# A nanobody against a SOCS box domain-containing protein

The target was a SOCS box domain-containing protein from Anura.

Target sequence: MKTKVITIHVHCFRLELWEVTRLPCYWGNLDKYQAEILLLGHPDGTFLLRNSSQEGCAFAVTFRRKGCTRHARVQYREKYFSFPWGSIHSPTIDNLLKQYNDPKICTFFEPLLAKPLNRTTALSLQELCRAAVNAAIPYNTISQLTLPRAMKQYLLDYHYKDILSGNKEDSL

Starting nanobody, numbered sequentially along the chain: DVQLQASGGGSVQAGGSLRLSCVASQNILSFEAMGWYRQVPGSQRERVALISDEGTYYAGSVEGRFTISRDNAKNSIYLQMNNLKPEDSAVYYCRAGDYNGYWGQGTQVTVSS

Co-folded model of the target and the binder:
């Protein structure tokens, strides 16, 4: 039987879970295949931010590079966001993305994030409410809410978690 | 899953040389890049050398002493480490893939003064 030990990097980034919803290039619950369709044919450096499908990782970017659409997860470690291969660390996602706008610094495994692809529709009320709740309350109090189990799980999924046993890097 | 098997670590005296190897379980032409990282206990992994179709990268502390290469026919990359110093002692990990990458298990390099 596997035992999961979950470490939550709470508080330092809870406001960021809300602030991300204010970014026009954040598409919420868009999966990577839908993101590939949206970016098809766009020039190199066109990008969007979306929720990651990877357990324990809240966000990913999808972007164009060398005529292909690529994906990179956004990691959170020791109060900073970063990309897995990148050397740049930032306390906010917005600032992290802005630092990758120059091809001269976006070599070897680093994303090129020059031209945001902005949403054409608003985020759903459900997505906005999840972000607002996660920004307002600590992760470890979500279980105390008077809500159905599935809704509590929906809140828990919008967060960064460390899963200590069996953890591995995934290709989004 | 992609498997990366690193080898070639060991103990040497300062000024010595070692050559690390990393063999991938699949055709390495499918990866955007490959490379080597190292980790001293209590620290995060640091980039040592990367190789891609666009060229190579070396950390400043190893430039001129280390050389990364790849052999597509053997699905392998190598790190030739010359003029080793005690501060090069670490567990060395190979990494391969696209922007999210895969890790190999580490190989210990120990340089005694």

All complexes described here were modeled, and the binding outcomes drawn from them are predictions rather than measurements.

## Step 1: A33M+N100M

The swaps A33M+N100M, in the binder's CDR1 and CDR3, were predicted to be deleterious. Neither the starting nanobody nor this variant could be placed reliably on the target, so there were no contacts to explain the difference. The starting design remained the running best.

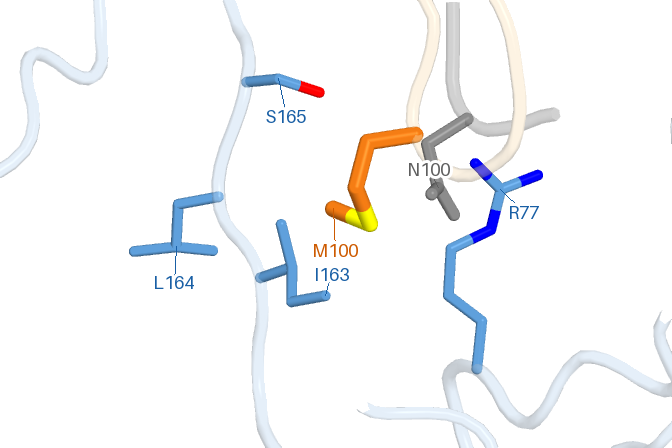
N100M near target R77, I163, L164 and S165, with the old binder laid onto the new pose and the old side chain in gray, the new one in orange and target residues in blue. In every panel, a dashed line is a polar contact in that particular model; the text goes by what most predictions agree on, which may be fewer bonds.

## Step 2: A33F+R95L

With A33F+R95L, predicted affinity increased. The nanobody now had a defined placement, with F33 in CDR1 resting against target W85 and F109, and L95 in CDR3 also meeting W85. A larger aromatic group and a leucine in place of a charged arginine both plausibly suited this hydrophobic patch, although their contributions could not be separated. The pair was carried forward as the running best.

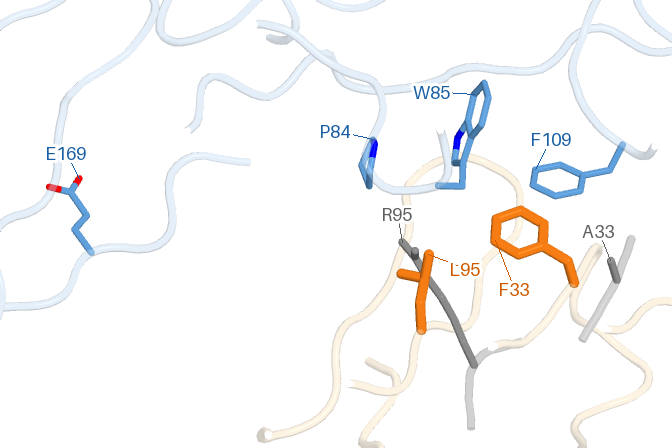
R95L and A33F with target P84, W85, F109 and E169.

## Step 3: E32I

E32I, in CDR1, was predicted to be neutral. The binder's glutamate had formed a salt bridge with target R70, whereas isoleucine simply lay against that arginine. The backbone of binder G101 also gained a hydrogen bond to target R73. Either the salt bridge was worth little or the new contacts made up for it. E32 was retained.

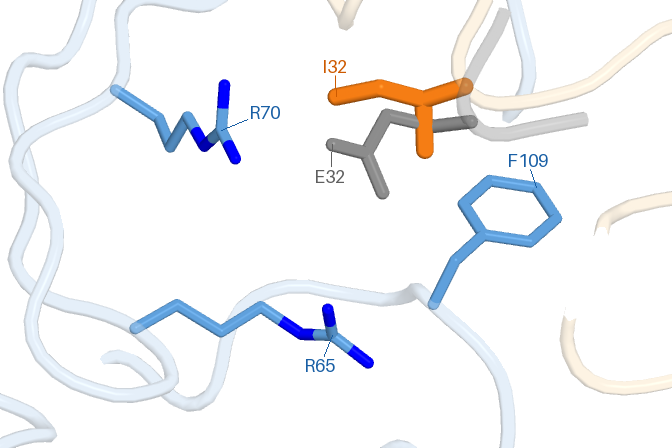
E32I with target R65, R70 and F109.

## Step 4: Y99S

The CDR3 swap Y99S left predicted affinity about the same. That was surprising, because the tyrosine had nestled among target F63, R70, A72, W85, F109 and P111. It had also hydrogen-bonded to target R65 and the F109 backbone, and through its own backbone to W85.

With serine the pose shifted. S99 touched target H71 and made a backbone-to-backbone hydrogen bond with R73. Binder D98 and N100 gained hydrogen bonds to target W85 and R73, respectively, while binder Q44 lost contact with target H89. This alternative arrangement may have compensated for the missing ring. The running best kept Y99.

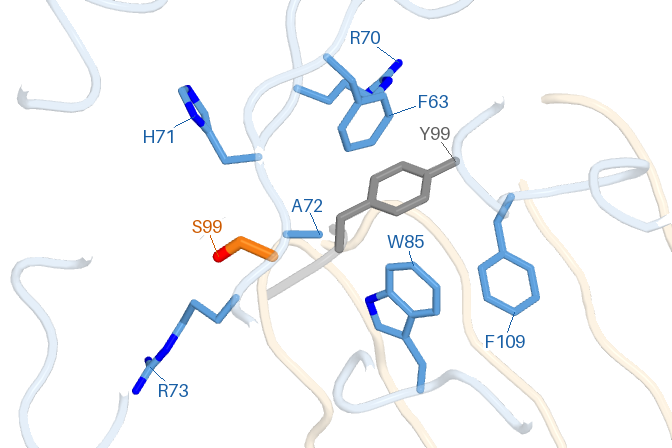
Y99S with target F63, R70, H71, A72, R73, W85 and F109.

## Step 5: F33V+L50Y

F33V+L50Y gave a poorer predicted binder. In the running best, F33 had contacted target W85 and F109, while L50 in CDR2 had lain against target F108 and F109. The variant had no reliable placement. Valine may have been too short to reach the aromatic patch, or tyrosine too bulky beside it, and neither swap was kept.

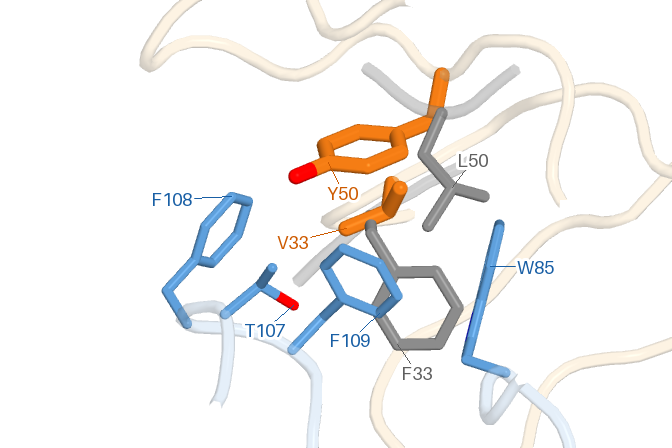
L50Y and F33V with target W85, T107, F108 and F109.

## Step 6: F33V+T56I

The calculation disfavored F33V+T56I, and again the binding mode was uncertain. Binder T56, in CDR2, had only grazed target F108, so it had less to lose than F33. The shared valine was therefore the natural suspect in this step and the previous one, though it was never tested alone. The running best was unchanged.

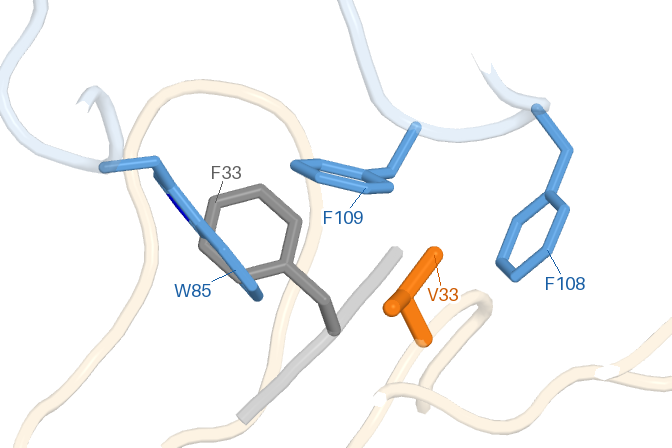
F33V with target W85, F108 and F109.

## Step 7: Y99L

Y99L was predicted to bind much more weakly and was discarded. No dependable pose remained. Leucine preserved hydrophobic character but had neither the flat ring that fitted among target F63, R70 and W85 nor a hydroxyl for hydrogen bonding. Since serine had been tolerated, loss of the ring could not be the whole story. Perhaps leucine supported neither the original arrangement nor the shifted one.

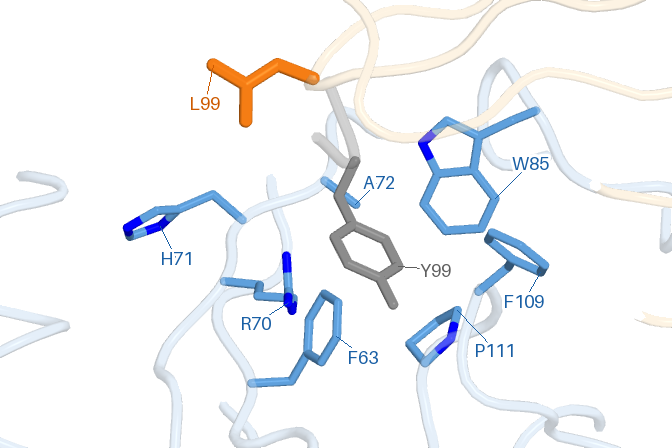
Y99L with target F63, R70, H71, A72, W85, F109 and P111.

## Step 8: L50Q

Predicted affinity decreased with L50Q, so the binder kept its leucine. That side chain had covered part of target F108 and F109, and with glutamine the complex could no longer be modeled with confidence. A polar amide was probably a poor partner for those phenyl rings.

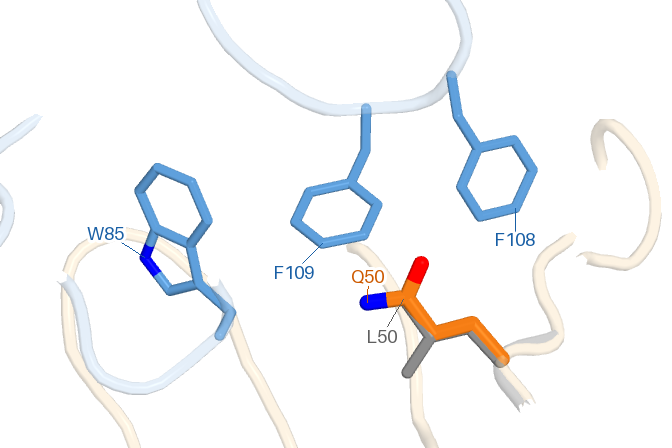
L50Q with target W85, F108 and F109, with the variant laid onto the earlier design's pose.

## Step 9: N100W

N100W, in CDR3, was predicted to be beneficial. The asparagine had contributed only a backbone hydrogen bond to target R73. Tryptophan kept it, spread across target Q54, A60, H71, A72 and R73, hydrogen-bonded to Q54, and paired its backbone with that of H71. Elsewhere, binder L95 reached target P84 and the binder's G101 backbone bonded to R73.

An indole offers a broad nonpolar face together with a hydrogen-bond donor, which seemed to suit this partly polar surface. The variant became the running best.

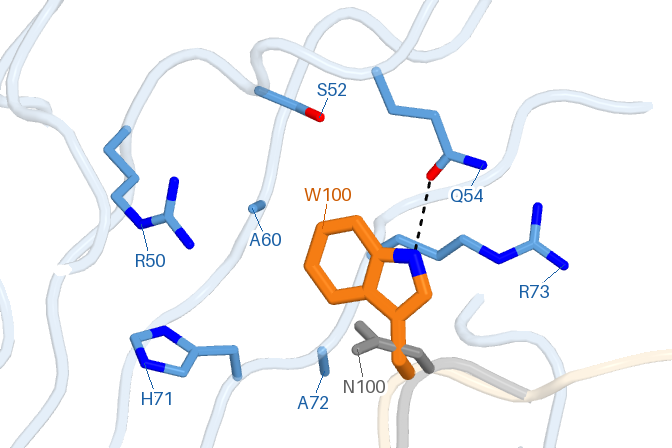
N100W with target R50, S52, Q54, A60, H71, A72 and R73.

## Step 10: Y99H

Y99H was strongly disfavored by the calculation and was dropped. The tyrosine's network around target F63, R65, R70, W85 and F109 gave way to an uncertain placement. Histidine is aromatic but shorter and more polar, so it may have failed to span the site, while also lacking serine's room to rearrange.

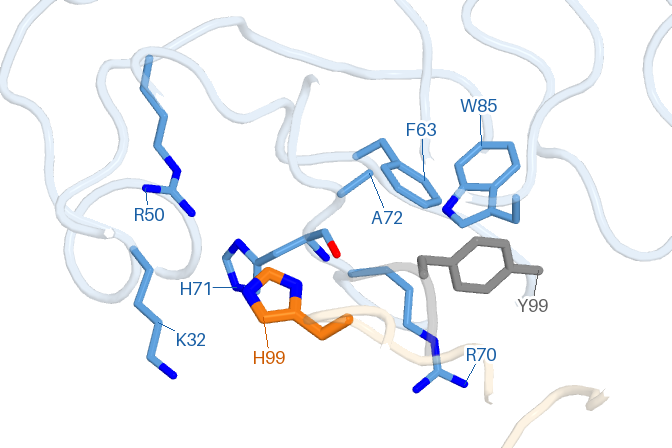
Y99H with target K32, R50, F63, R70, H71, A72 and W85, with the variant laid onto the earlier design's pose.

## Step 11: I51R

The CDR2 swap I51R produced a better predicted binder. Neither isoleucine nor arginine made persistent contact with the target, and the only gain was a hydrogen bond between binder framework residue W103 and target Q75. The effect may have been indirect, but the contacts did not explain it. R51 joined the running best.

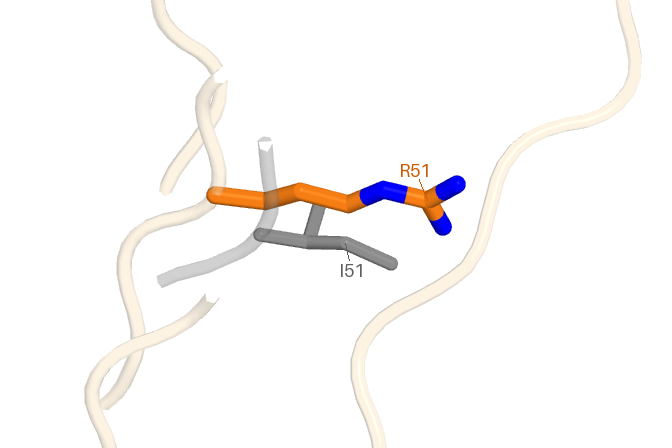
I51R, with no target residue close enough to be drawn.

## Step 12: W100G

W100G was predicted to bind more weakly. Glycine preserved the backbone hydrogen bonds to target H71 and R73, but lost the hydrogen bond to Q54 and all the surface the indole had covered. This suggested that the side chain added something beyond the backbone pairing. W100 stayed.

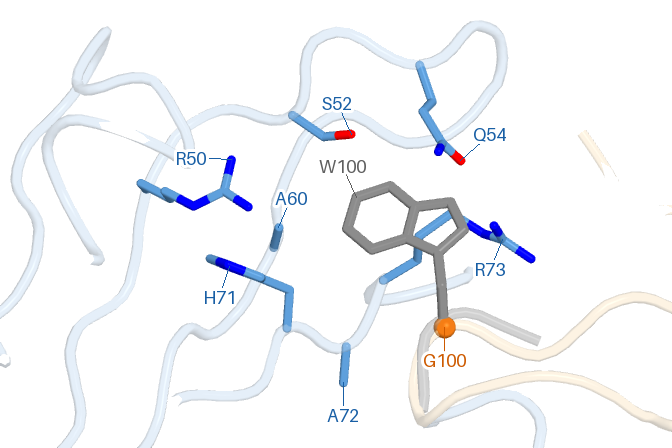
W100G with target R50, S52, Q54, A60, H71, A72 and R73.

## Step 13: W100L+G101E

Predicted affinity fell sharply with W100L+G101E. Both CDR3 positions had bonded to target R73 through their backbones, and the variant could not be positioned reliably. Leucine lacked the indole's breadth and its donor, while glutamate added bulk and charge where there had been no side chain. Either could have been responsible, and both were set aside.

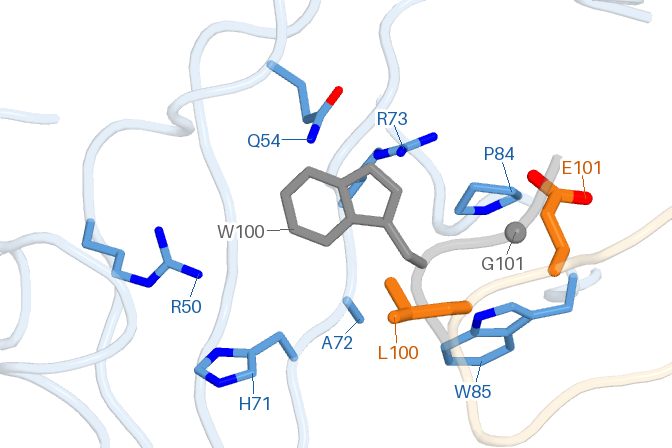
W100L and G101E with target R50, Q54, H71, A72, R73, P84 and W85.

## Step 14: F33P

F33P was predicted to be highly deleterious. Locally little seemed amiss: the phenylalanine had by now been touching only target F109, and proline touched both W85 and F109. Binder Y37, L50 and S52 even gained contacts with target P84, W85 and F108, respectively.

However, the salt bridges from binder E32 to target R70 and from binder E54 to target R65 were lost, as was the backbone hydrogen bond from binder Y99 to target W85. Proline's constrained backbone may have reseated the loops at the expense of these polar links. F33 was retained.

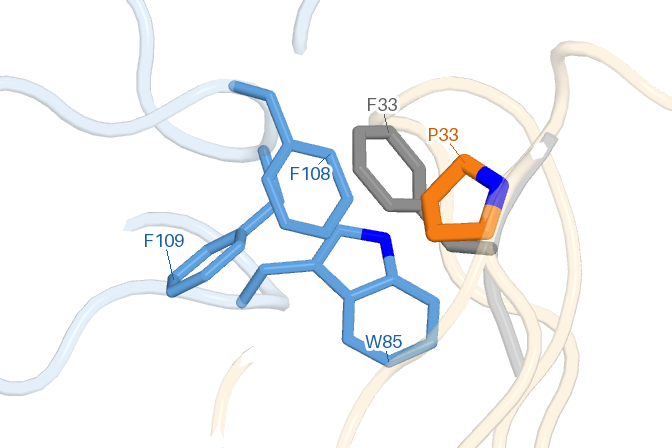
F33P with target W85, F108 and F109.

## Step 15: G55S+W100Q

G55S+W100Q was a much poorer predicted binder, and the running best stood. In CDR2, serine made fuller contact with target F108 than glycine had. Binder Q100 kept the hydrogen bonds to target Q54 and R73 and still touched H71, but lost the wider packing and the backbone pairing with H71. The missing indole probably mattered, though replacing a flexible glycine could also have strained CDR2.

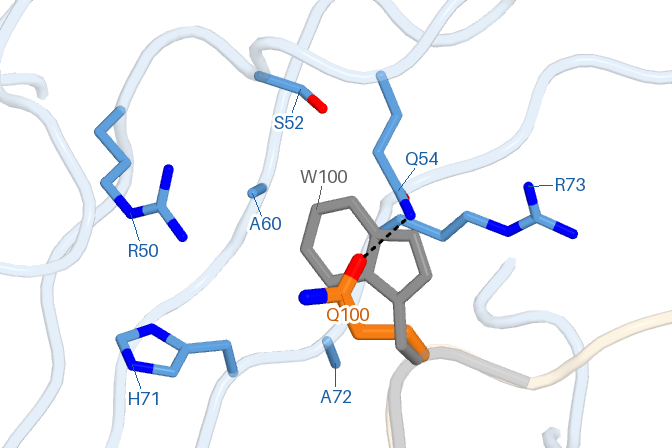
W100Q with target R50, S52, Q54, A60, H71, A72 and R73.

## Step 16: L95Q

The calculation disfavored L95Q. The binder's leucine had rested against both target P84 and W85, while glutamine reached only P84. As at binder position 50, an amide appeared to be a poor substitute for a hydrophobic group beside an aromatic ring. L95 was kept.

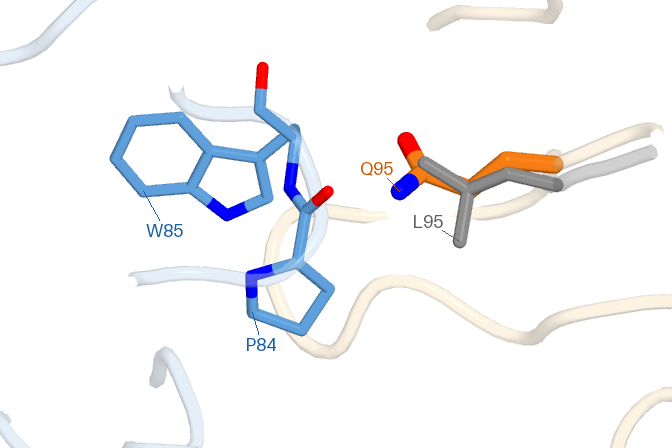
L95Q with target P84 and W85.

## Step 17: F33Y

With F33Y, predicted affinity decreased. Tyrosine maintained the contact with target F109 and added one with W85, so the contacts alone did not account for the decline. One possibility was that the hydroxyl sat in hydrophobic surroundings without a partner. The running best kept phenylalanine.

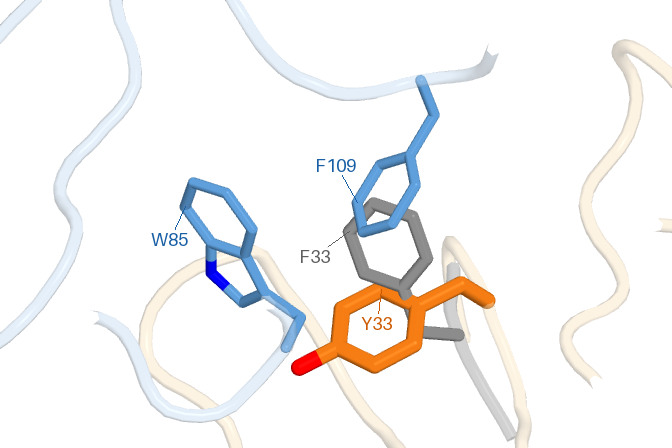
F33Y with target W85 and F109.

## Step 18: G101A

G101A was predicted to be neutral. Alanine preserved the backbone hydrogen bond to target R73, although neighboring binder W100 lost its own bond to that residue. A methyl group seemed to be tolerated without offering any advantage, and glycine stayed.

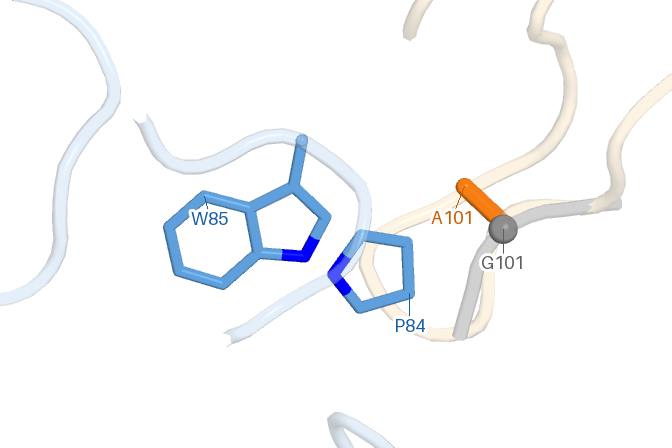
G101A with target P84 and W85.

## The final design and the target's preferences

The best design overall carried A33F+I51R+R95L+N100W. It was predicted to bind far more tightly than the starting nanobody, with moderate confidence in the modeled interface.

Final sequence: DVQLQASGGGSVQAGGSLRLSCVASQNILSFEFMGWYRQVPGSQRERVALRSDEGTYYAGSVEGRFTISRDNAKNSIYLQMNNLKPEDSAVYYCLAGDYWGYWGQGTQVTVSS

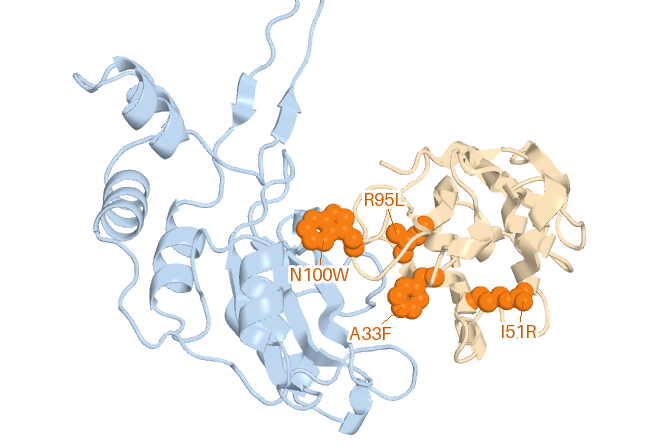
The whole final complex, with the target in pale blue, the binder in pale orange and the side chains that differ from the start as orange spheres.

The predictions favored hydrophobic cover for the patch formed by target P84, W85, F108 and F109, supplied by binder F33, L50 and L95. In CDR3 they favored tryptophan at 100, lying across target Q54, A60 and H71 through R73, with backbone hydrogen bonds to that strand. Tyrosine suited binder position 99, among target F63, R65, R70 and W85, and only serine, in a shifted pose, matched it. Glycine or alanine served at binder position 101, and arginine was favored at 51 for reasons that remained unclear.

Around this core, binder E32 and E54 met the basic target residues R70, R65 and K66, although E32 was replaceable by isoleucine. Binder Y57 lay against target F108, and framework residues Y37, Q44, R47 and W103 added hydrogen bonds, but none of these was varied.

The calculations argued against glutamine at binder positions 50 and 95, proline or tyrosine at 33, and leucine or histidine at 99. Every variant that gave up W100 for a smaller residue was also disfavored.